The starting design was a nanobody with no confidently predicted position on its target, a 3-hydroxyacyl-ACP dehydratase from a Bacteroidales bacterium. All structures and binding outcomes here were computed, not measured.

Target sequence: MLKDDFYSLVEGTCDTEGNYLCKLRLNASHEIYQAHFPGNPITPGACIVQIAKELSELMIDKSIIITEIKNLKFIHVIVPHEFPEVNFQLALTRKEEDEIFSAKVLVFAGEMVFAKCNFCYLTIRG

Starting nanobody: EVQLQASGGGLVQAGGSLRLSCAASRSIISKSNMGWYRQAPGKQRELVASILSNGLTMYPDSVKGRFAISRDNAENTVYLQMNSLKPEDTAVYYCNTPAGPAGPFWGQGTQVTVSS

The predicted pose of the binder on its target:
């Protein structure tokens, strides 16, 4: 789990259609940055996907299992010292087939787009 | 099954304030995301406030700065403070969880009417 360790959720907004905009603060001093790219820290792509998963879990109030990742694009690297705060825009929708849900994720700061990720997921039933 | 009961609605003049309450039949409010929703006649139900399990609050632009969601875990209650009310806020207001164990249960709601 990266939440409250690698990043913290600082602010969130929503619309009436179920879209969420989450502002995160990255922990530039985190050991992941020191271990992966010493002297030139960048946010690993796997961390971006994990953050998107964790934010989706928070918004739907359930644990999820990602079943498929679609249209994953890393457009620009996130250097935590240059972009200490980043936005994750989440559109969480239900697909028609069975109980499979989808998430459409855009990662950006200002006009800089860092990543786009679409994934399908199942919720863990309690 | 969790039952949620919204109350505190009424008639208020534009610019006025109301505070809505949402009581749960069991201790779910401290452990779950909670939301306030509204539905005007002939319109779809829309989210107007959300409070996450971690305490973070979220609002759509139409009510941001005017509405405030809060919770009282000791009273097992969620509140919606509505300020600077407009006639466009006239609706039946509901509280709910985003996706309960058996799907959302909406209950009866509470009517808010804002006169000019």
């Amino acid at each position: 789990m990266l939440k409250d360790d690698f990043y913290s959720l600082v602010e969130g907004t929503c619309d009436t259609e179920g879209n969420y905009l989450c502002k995160l603060r990255l922990n530039a001093s985190h050991e992941i940055y020191q271990a992966h790219f010493p002297g030139n820290p960048i946010t690993p792509g796997a961390c971006i996907v994990q953050i998107a998963k964790e934010l989706s879990e928070l918004m739907i109030d359930k644990s999820i299992i990602i079943t498929e990742i679609k249209n994953l694009k890393f457009i620009h690297v996130i250097v935590p010292h240059e972009f200490p705060e980043v936005n994750f825009q989440l559109a969480l929708t239900r697909k028609e087939e069975d109980e499979i849900f989808s998430a459409k994720v855009l990662v950006f700061a200002g006009e800089m787009v860092f990543a786009k990720c679409n994934f399908c997921y199942l919720t863990i039933r309690g | 099954e969790v039952q949620l009961q919204a109350s505190g609605g009424g008639l208020v003049q534009a610019g006025g304030s109301l505070r809505l309450s949402c009581a749960a039949s069991r201790s779910i409010i401290s452990k779950s995301n909670m939301g306030w929703y509204r539905q005007a006649p002939g319109k779809q139900r829309e989210l107007v406030a959300s409070i996450l399990s971690n305490g973070l609050t979220m609002y759509p632009d139409s009510v941001k700065g005017r509405f405030a969601i809060s919770r009282d875990n000791a009273e097992n209650t969620v509140y919606l403070q509505m300020n600077s009310l407009k006639p466009e806020d006239t609706a039946v207001y509901y509280c709910n969880t985003p996706a309960g164990p058996a799907g959302p249960f909406w209950g009866q709601g509470t009517q808010v009417t804002v006169s000019s």

Residues are numbered sequentially along each chain, not by an antibody scheme. Every swap was made in the nanobody, and each step was compared with the current lead, the best design up to then.

## Step 1: CDR2

L52F+L56Y+Y59F changed three residues with no established contacts. The variant scored below the start. It too lacked a reliable pose, so contacts could not explain the drop.

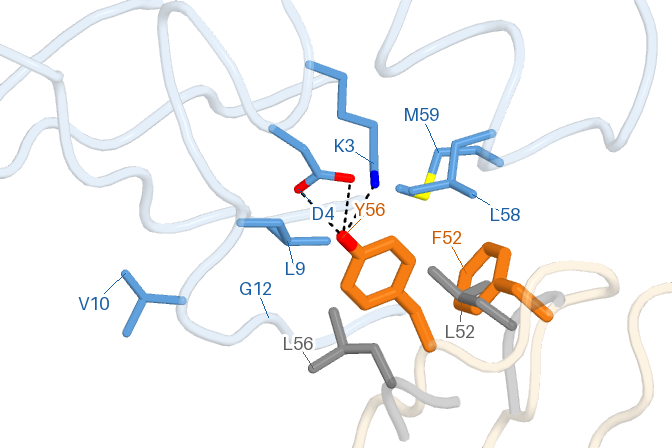
L52F and L56Y near target L9, V10, L58 and M59, with old side chains gray, new ones orange and target residues blue. Throughout, dashed lines are the polar contacts of just the one model drawn; the text follows the consensus of the predictions, so the two can differ.

## Step 2: CDR1 and CDR2

S32R+N54V replaced two small polar residues, neither with a known partner. Predicted affinity was essentially unchanged, and the start remained the lead. A pose did emerge, with R32 forming a salt bridge to target D61 and V54 resting against target L58.

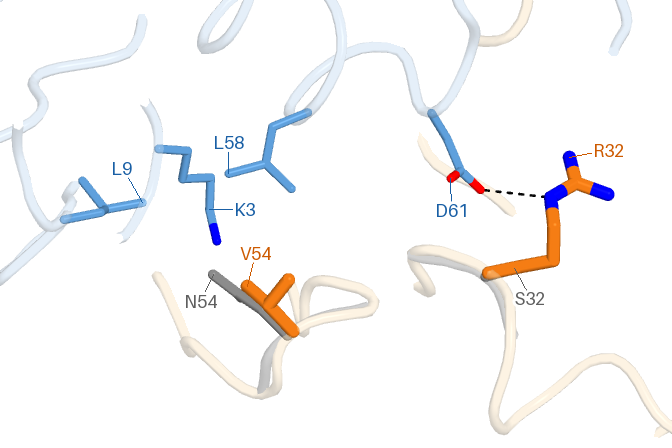
S32R and N54V with target L58 and D61.

## Step 3: CDR1 and CDR2

N33A+L52F+L56P altered three positions whose contacts were likewise undefined. The result was a predicted loss, with no dependable pose to suggest why.

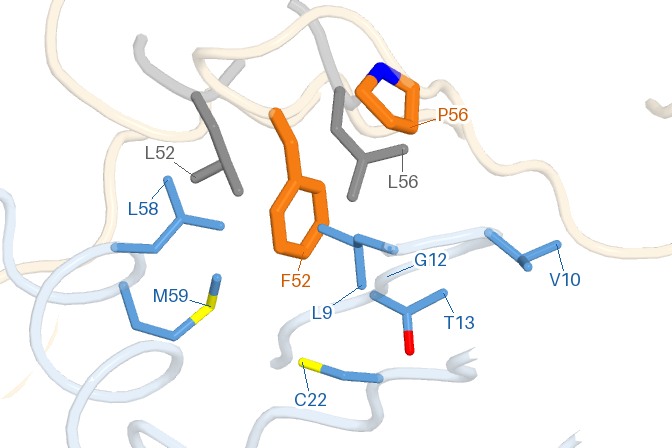
L52F and L56P near target V10, G12, L58 and M59.

## Step 4: CDR1 and CDR3

S32R+A102D put opposite charges at two sites without assigned contacts. Predicted affinity increased, and this became the current lead. R32 again paired with target D61, while D102 found no consistent partner. The salt bridge probably helped orient the nanobody, but it had brought no gain in step 2, so arginine alone could not be credited.

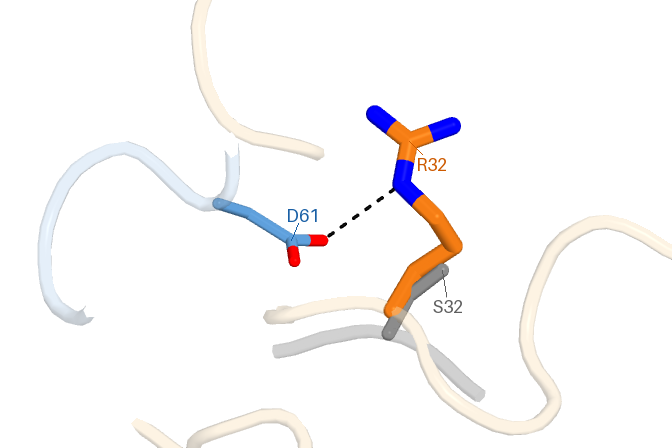
S32R with target D61.

## Step 5: CDR3

P98M+G100W replaced residues that grazed target M59 and K62, respectively. The variant was a poorer predicted binder. Its placement became uncertain, perhaps because the larger side chains crowded the interface or reshaped the loop.

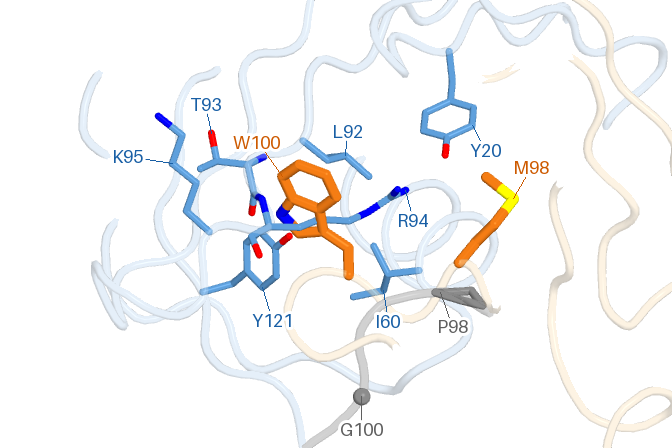
P98M and G100W overlaid on the lead's pose, near target Y20, I60, L92 and R94.

## Step 6: CDR1 and CDR2

R32K+M58L+Y59V changed the partner of target D61, a methionine lying against target G12, T13, C14, Y20 and M59, and a tyrosine brushing target T13 and C14. Predicted affinity decreased sharply, and no reliable pose remained. Branched leucine may have fitted less well than flexible methionine, though the other swaps could also have been responsible.

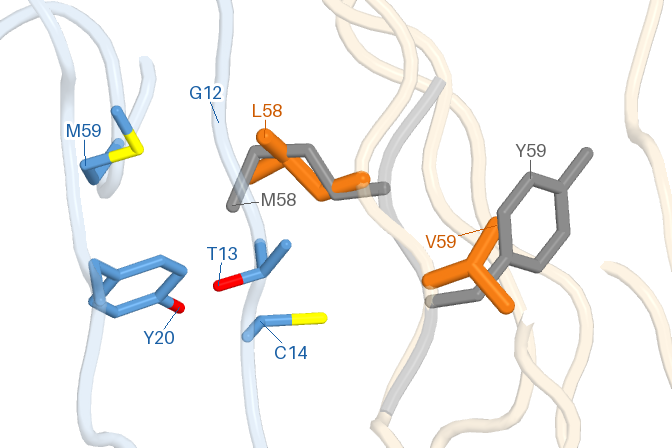
M58L and Y59V with target G12, T13, C14, Y20 and M59.

## Step 7: Across the CDRs

In R32K+N54D+P101G, the original residues bridged to target D61, skimmed target L58 and leaned on target K62, respectively. The combination was expected to hurt binding. The pose was no longer defined, possibly because aspartate put charge beside a leucine or glycine loosened CDR3.

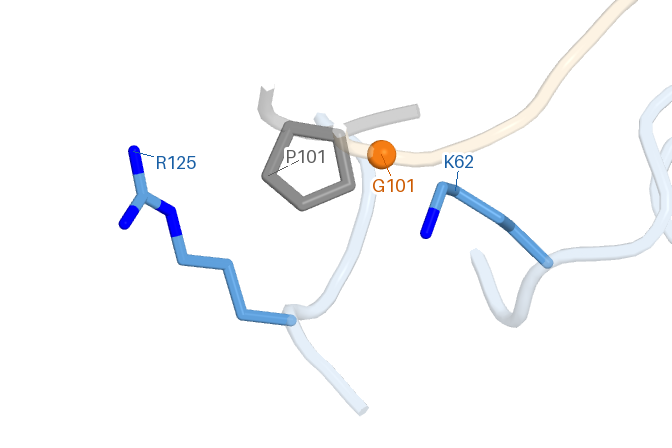
P101G overlaid on the lead's pose, near target K62 and R125.

## Step 8: CDR2 and CDR3

M58H+G100Y+P101W put aromatic rings in place of the methionine on the target's G12–C14 strand and two residues beside target K62. A large predicted loss followed. The nanobody had no settled position, suggesting that at least one ring was poorly accommodated.

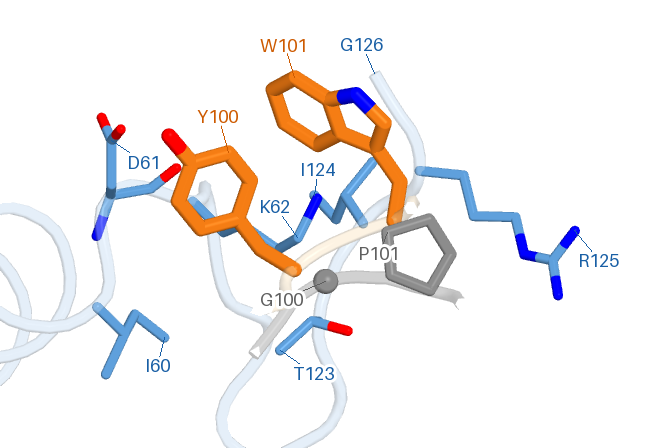
G100Y and P101W overlaid on the lead's pose, near target I60, K62 and T123.

## Step 9: CDR2 and CDR3

N54I+A99S+G100P changed an asparagine just reaching target L58, an alanine against target R94 and a glycine grazing target K62. The variant scored above the current lead and replaced it. I54 packed against target L58, S99 hydrogen-bonded to the target's I60 backbone, and the P100 backbone bonded to target K62. Nanobody L56 also reached target E11. Better hydrophobic contact and a stiffer loop were both plausible contributors.

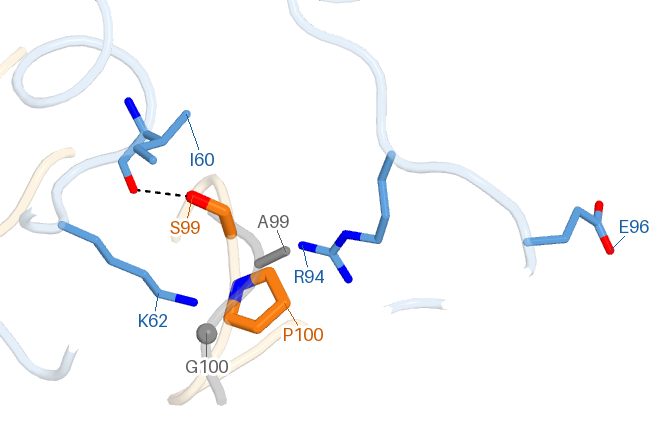
A99S and G100P with target I60, K62 and R94.

## Step 10: CDR2 and CDR3

I54S+P101Y replaced the residues resting on target L58 and K62. Predicted affinity decreased. Although Y101 reached target K62, R94, F101 and T123, S54 held no stable contact, and nanobody L56 lost target E11. The added CDR3 contacts apparently did not compensate for weaker CDR2 packing.

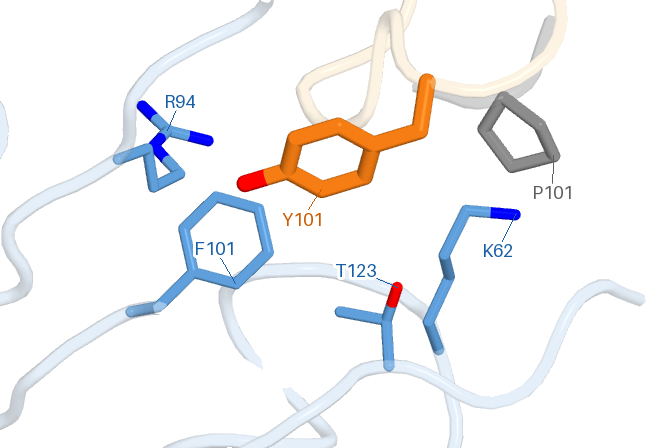
P101Y with target K62, R94, F101 and T123.

## Step 11: CDR2 and CDR3

L56F+P101I+G103P changed a leucine touching target L9 and E11, the proline on target K62 and a glycine without a regular partner. This better predicted binder became the lead. F56 covered target L9 through G12, I101 met target I60 and F101, and P103 brushed target R94. Framework L47 gained contacts with target D15 and T16, including a backbone hydrogen bond, while nanobody E46, L52 and P60 lost theirs with target T16, L58 and D15, respectively. The gain may have come from a flat ring covering the strand and isoleucine finding nonpolar neighbours.

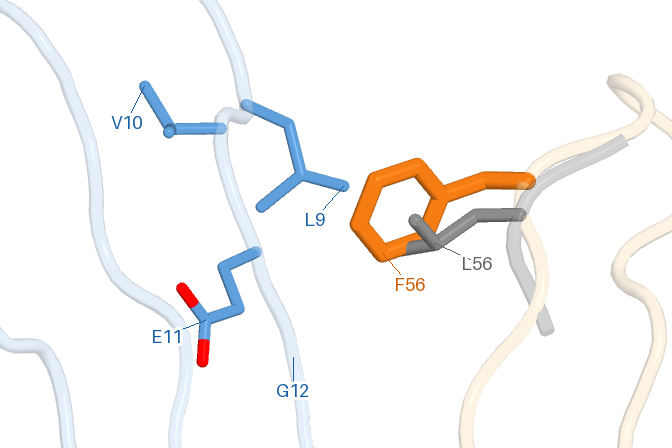
L56F with target L9, V10, E11 and G12.

## Step 12: CDR2

S53A+I54L+F56L altered a serine barely reaching target D61, the isoleucine on target L58 and the ring across target L9–G12. The variant scored far below the current lead and could not be placed confidently. Earlier leads had held a pose with L56, so losing the ring may have mattered only in combination with other changes.

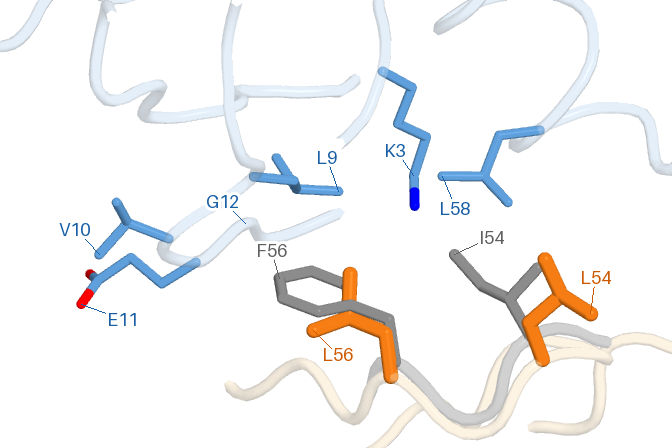
I54L and F56L with target L9 through G12 and L58.

## Step 13: CDR1 and CDR2

N33D+F56L paired the same ring removal with a change to N33, which hydrogen-bonded to the target backbone at L58 and M59 and also contacted target D61. This was expected to hurt binding greatly. No dependable pose survived. Aspartate lacks asparagine's side-chain hydrogen-bond donor and may have repelled target D61, although its effect was not isolated.

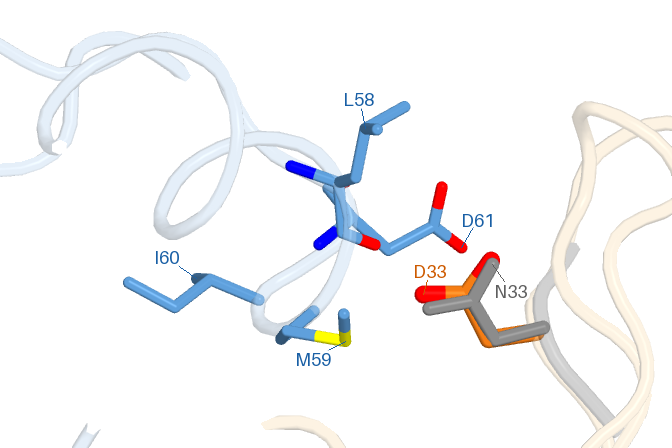
N33D overlaid on the lead's pose, near target L58 through D61.

## Step 14: CDR1 and CDR3

R32K+D102F changed two salt-bridging residues, since D102 by now paired with target K62 as R32 did with target D61. The outcome was a predicted loss. K32 only grazed target D61, F102 lay against target K62, F101 and T123, and nanobody I101 gained target T93. The extra packing seemingly could not replace two charge pairs, and lysine appeared a poor substitute for arginine's longer, forked side chain.

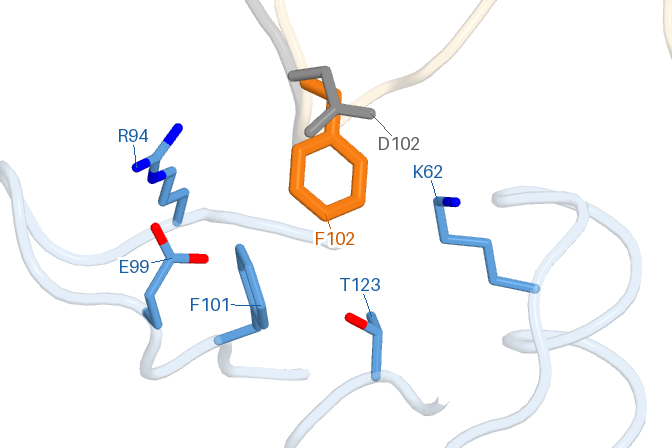
D102F with target K62, F101 and T123.

## Step 15: Across the CDRs

N33K+M58S+I101M replaced the asparagine bonded to the target backbone, the methionine spanning target G12–C14, Y20 and M59, and the isoleucine on target I60 and F101. Predicted affinity fell steeply. The pose became unreliable, plausibly because serine left a gap and lysine could not reproduce asparagine's hydrogen bonds.

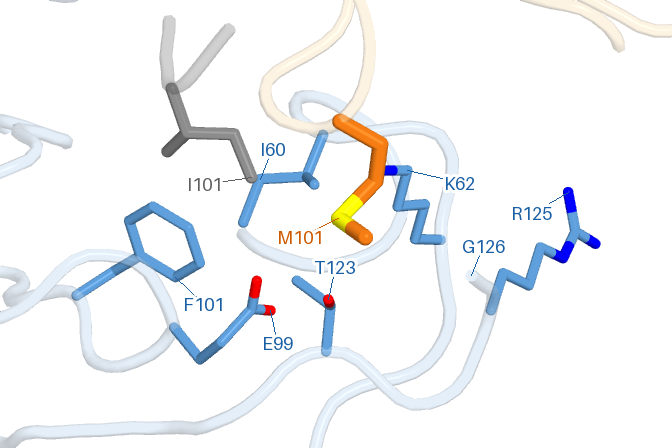
I101M overlaid on the lead's pose, near target I60, K62 and F101.

## Step 16: CDR1

I29V+S30G shortened two residues that made no lasting target contact. The pair yielded a predicted gain and was carried forward. Neither new residue engaged the target steadily, so contacts did not explain the improvement.

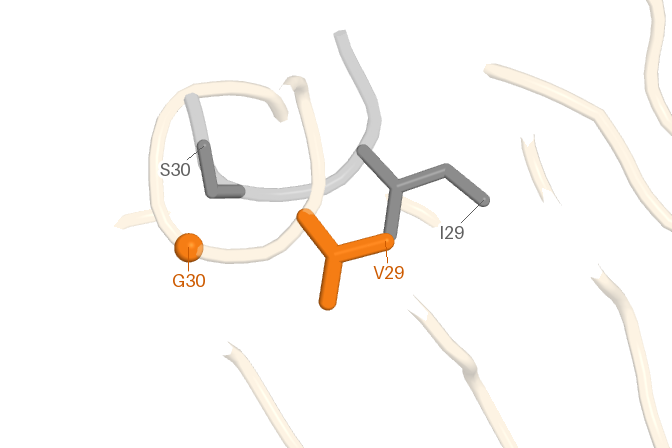
I29V and S30G, with no target residue close enough to be drawn.

## Step 17: CDR2

F56R+M58V changed the two residues that together covered target L9–C14. The variant was a much poorer predicted binder, with no trustworthy pose. A charged chain and a short branched one probably covered this strand less well.

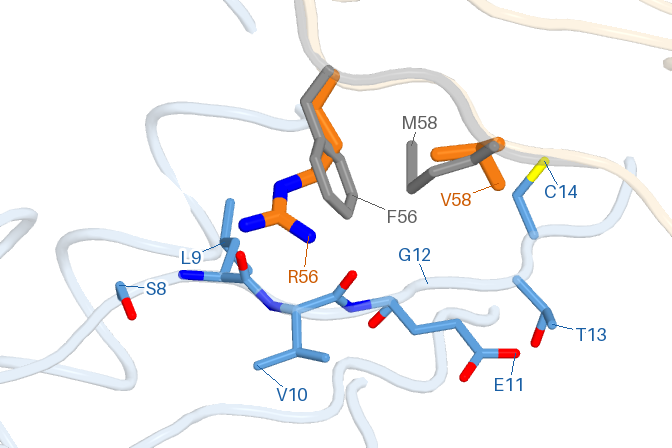
F56R and M58V overlaid on the lead's pose, along target L9 through C14.

## Step 18: CDR2 and CDR3

F56K+M58S+P100F replaced the same pair along with P100, by then nestled against target Y20, M59, I60 and L92. It scored far below the current lead. Placement was again uncertain, perhaps because strand packing was lost and phenylalanine overfilled the proline's site.

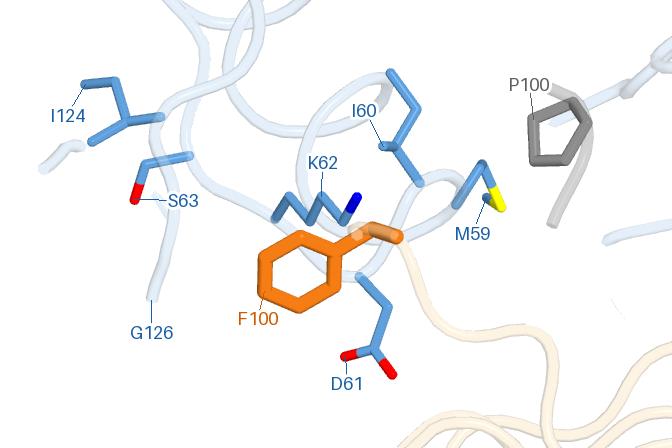
P100F overlaid on the lead's pose, near target M59, I60 and K62.

## What the predictions favor

The best design came from step 16 and carried I29V+S30G+S32R+N54I+L56F+A99S+G100P+P101I+A102D+G103P. It was a far better predicted binder than the start, with a confidently modelled interface.

Final nanobody: EVQLQASGGGLVQAGGSLRLSCAASRSIVGKRNMGWYRQAPGKQRELVASILSIGFTMYPDSVKGRFAISRDNAENTVYLQMNSLKPEDTAVYYCNTPSPIDPPFWGQGTQVTVSS

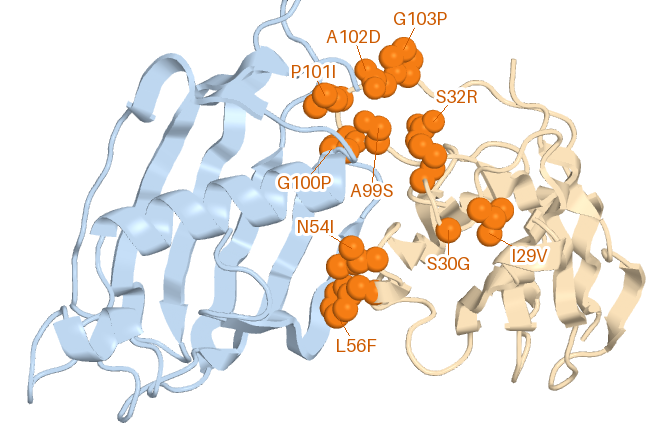
The final complex, with the target pale blue, the nanobody pale orange and side chains differing from the start as orange spheres.

The predictions favor broad nonpolar coverage of the target's L9–C14 strand and L58–I60 helical segment. On the nanobody, that means an aromatic ring at 56 and methionine at 58 along the strand, with hydrophobic L52 and I54 on target M59 and L58. In CDR3, compact P100 suits the patch formed by target Y20, M59, I60 and L92, and I101 suits target I60 and F101. Framework L47 extends the interface over target C14–T16.

Around this core, they favor matched polar groups: arginine at 32 for target D61, aspartate at 102 for target K62, framework K64 for target E11, and neutral asparagine at 33 for the target backbone around L58.

They disfavor replacing nanobody N33 or M58, lysine at 32, serine or aspartate at 54, charge at 56, and aromatic bulk at 100 or 101. Because every swap was tested alongside others, these preferences are inferences from combinations.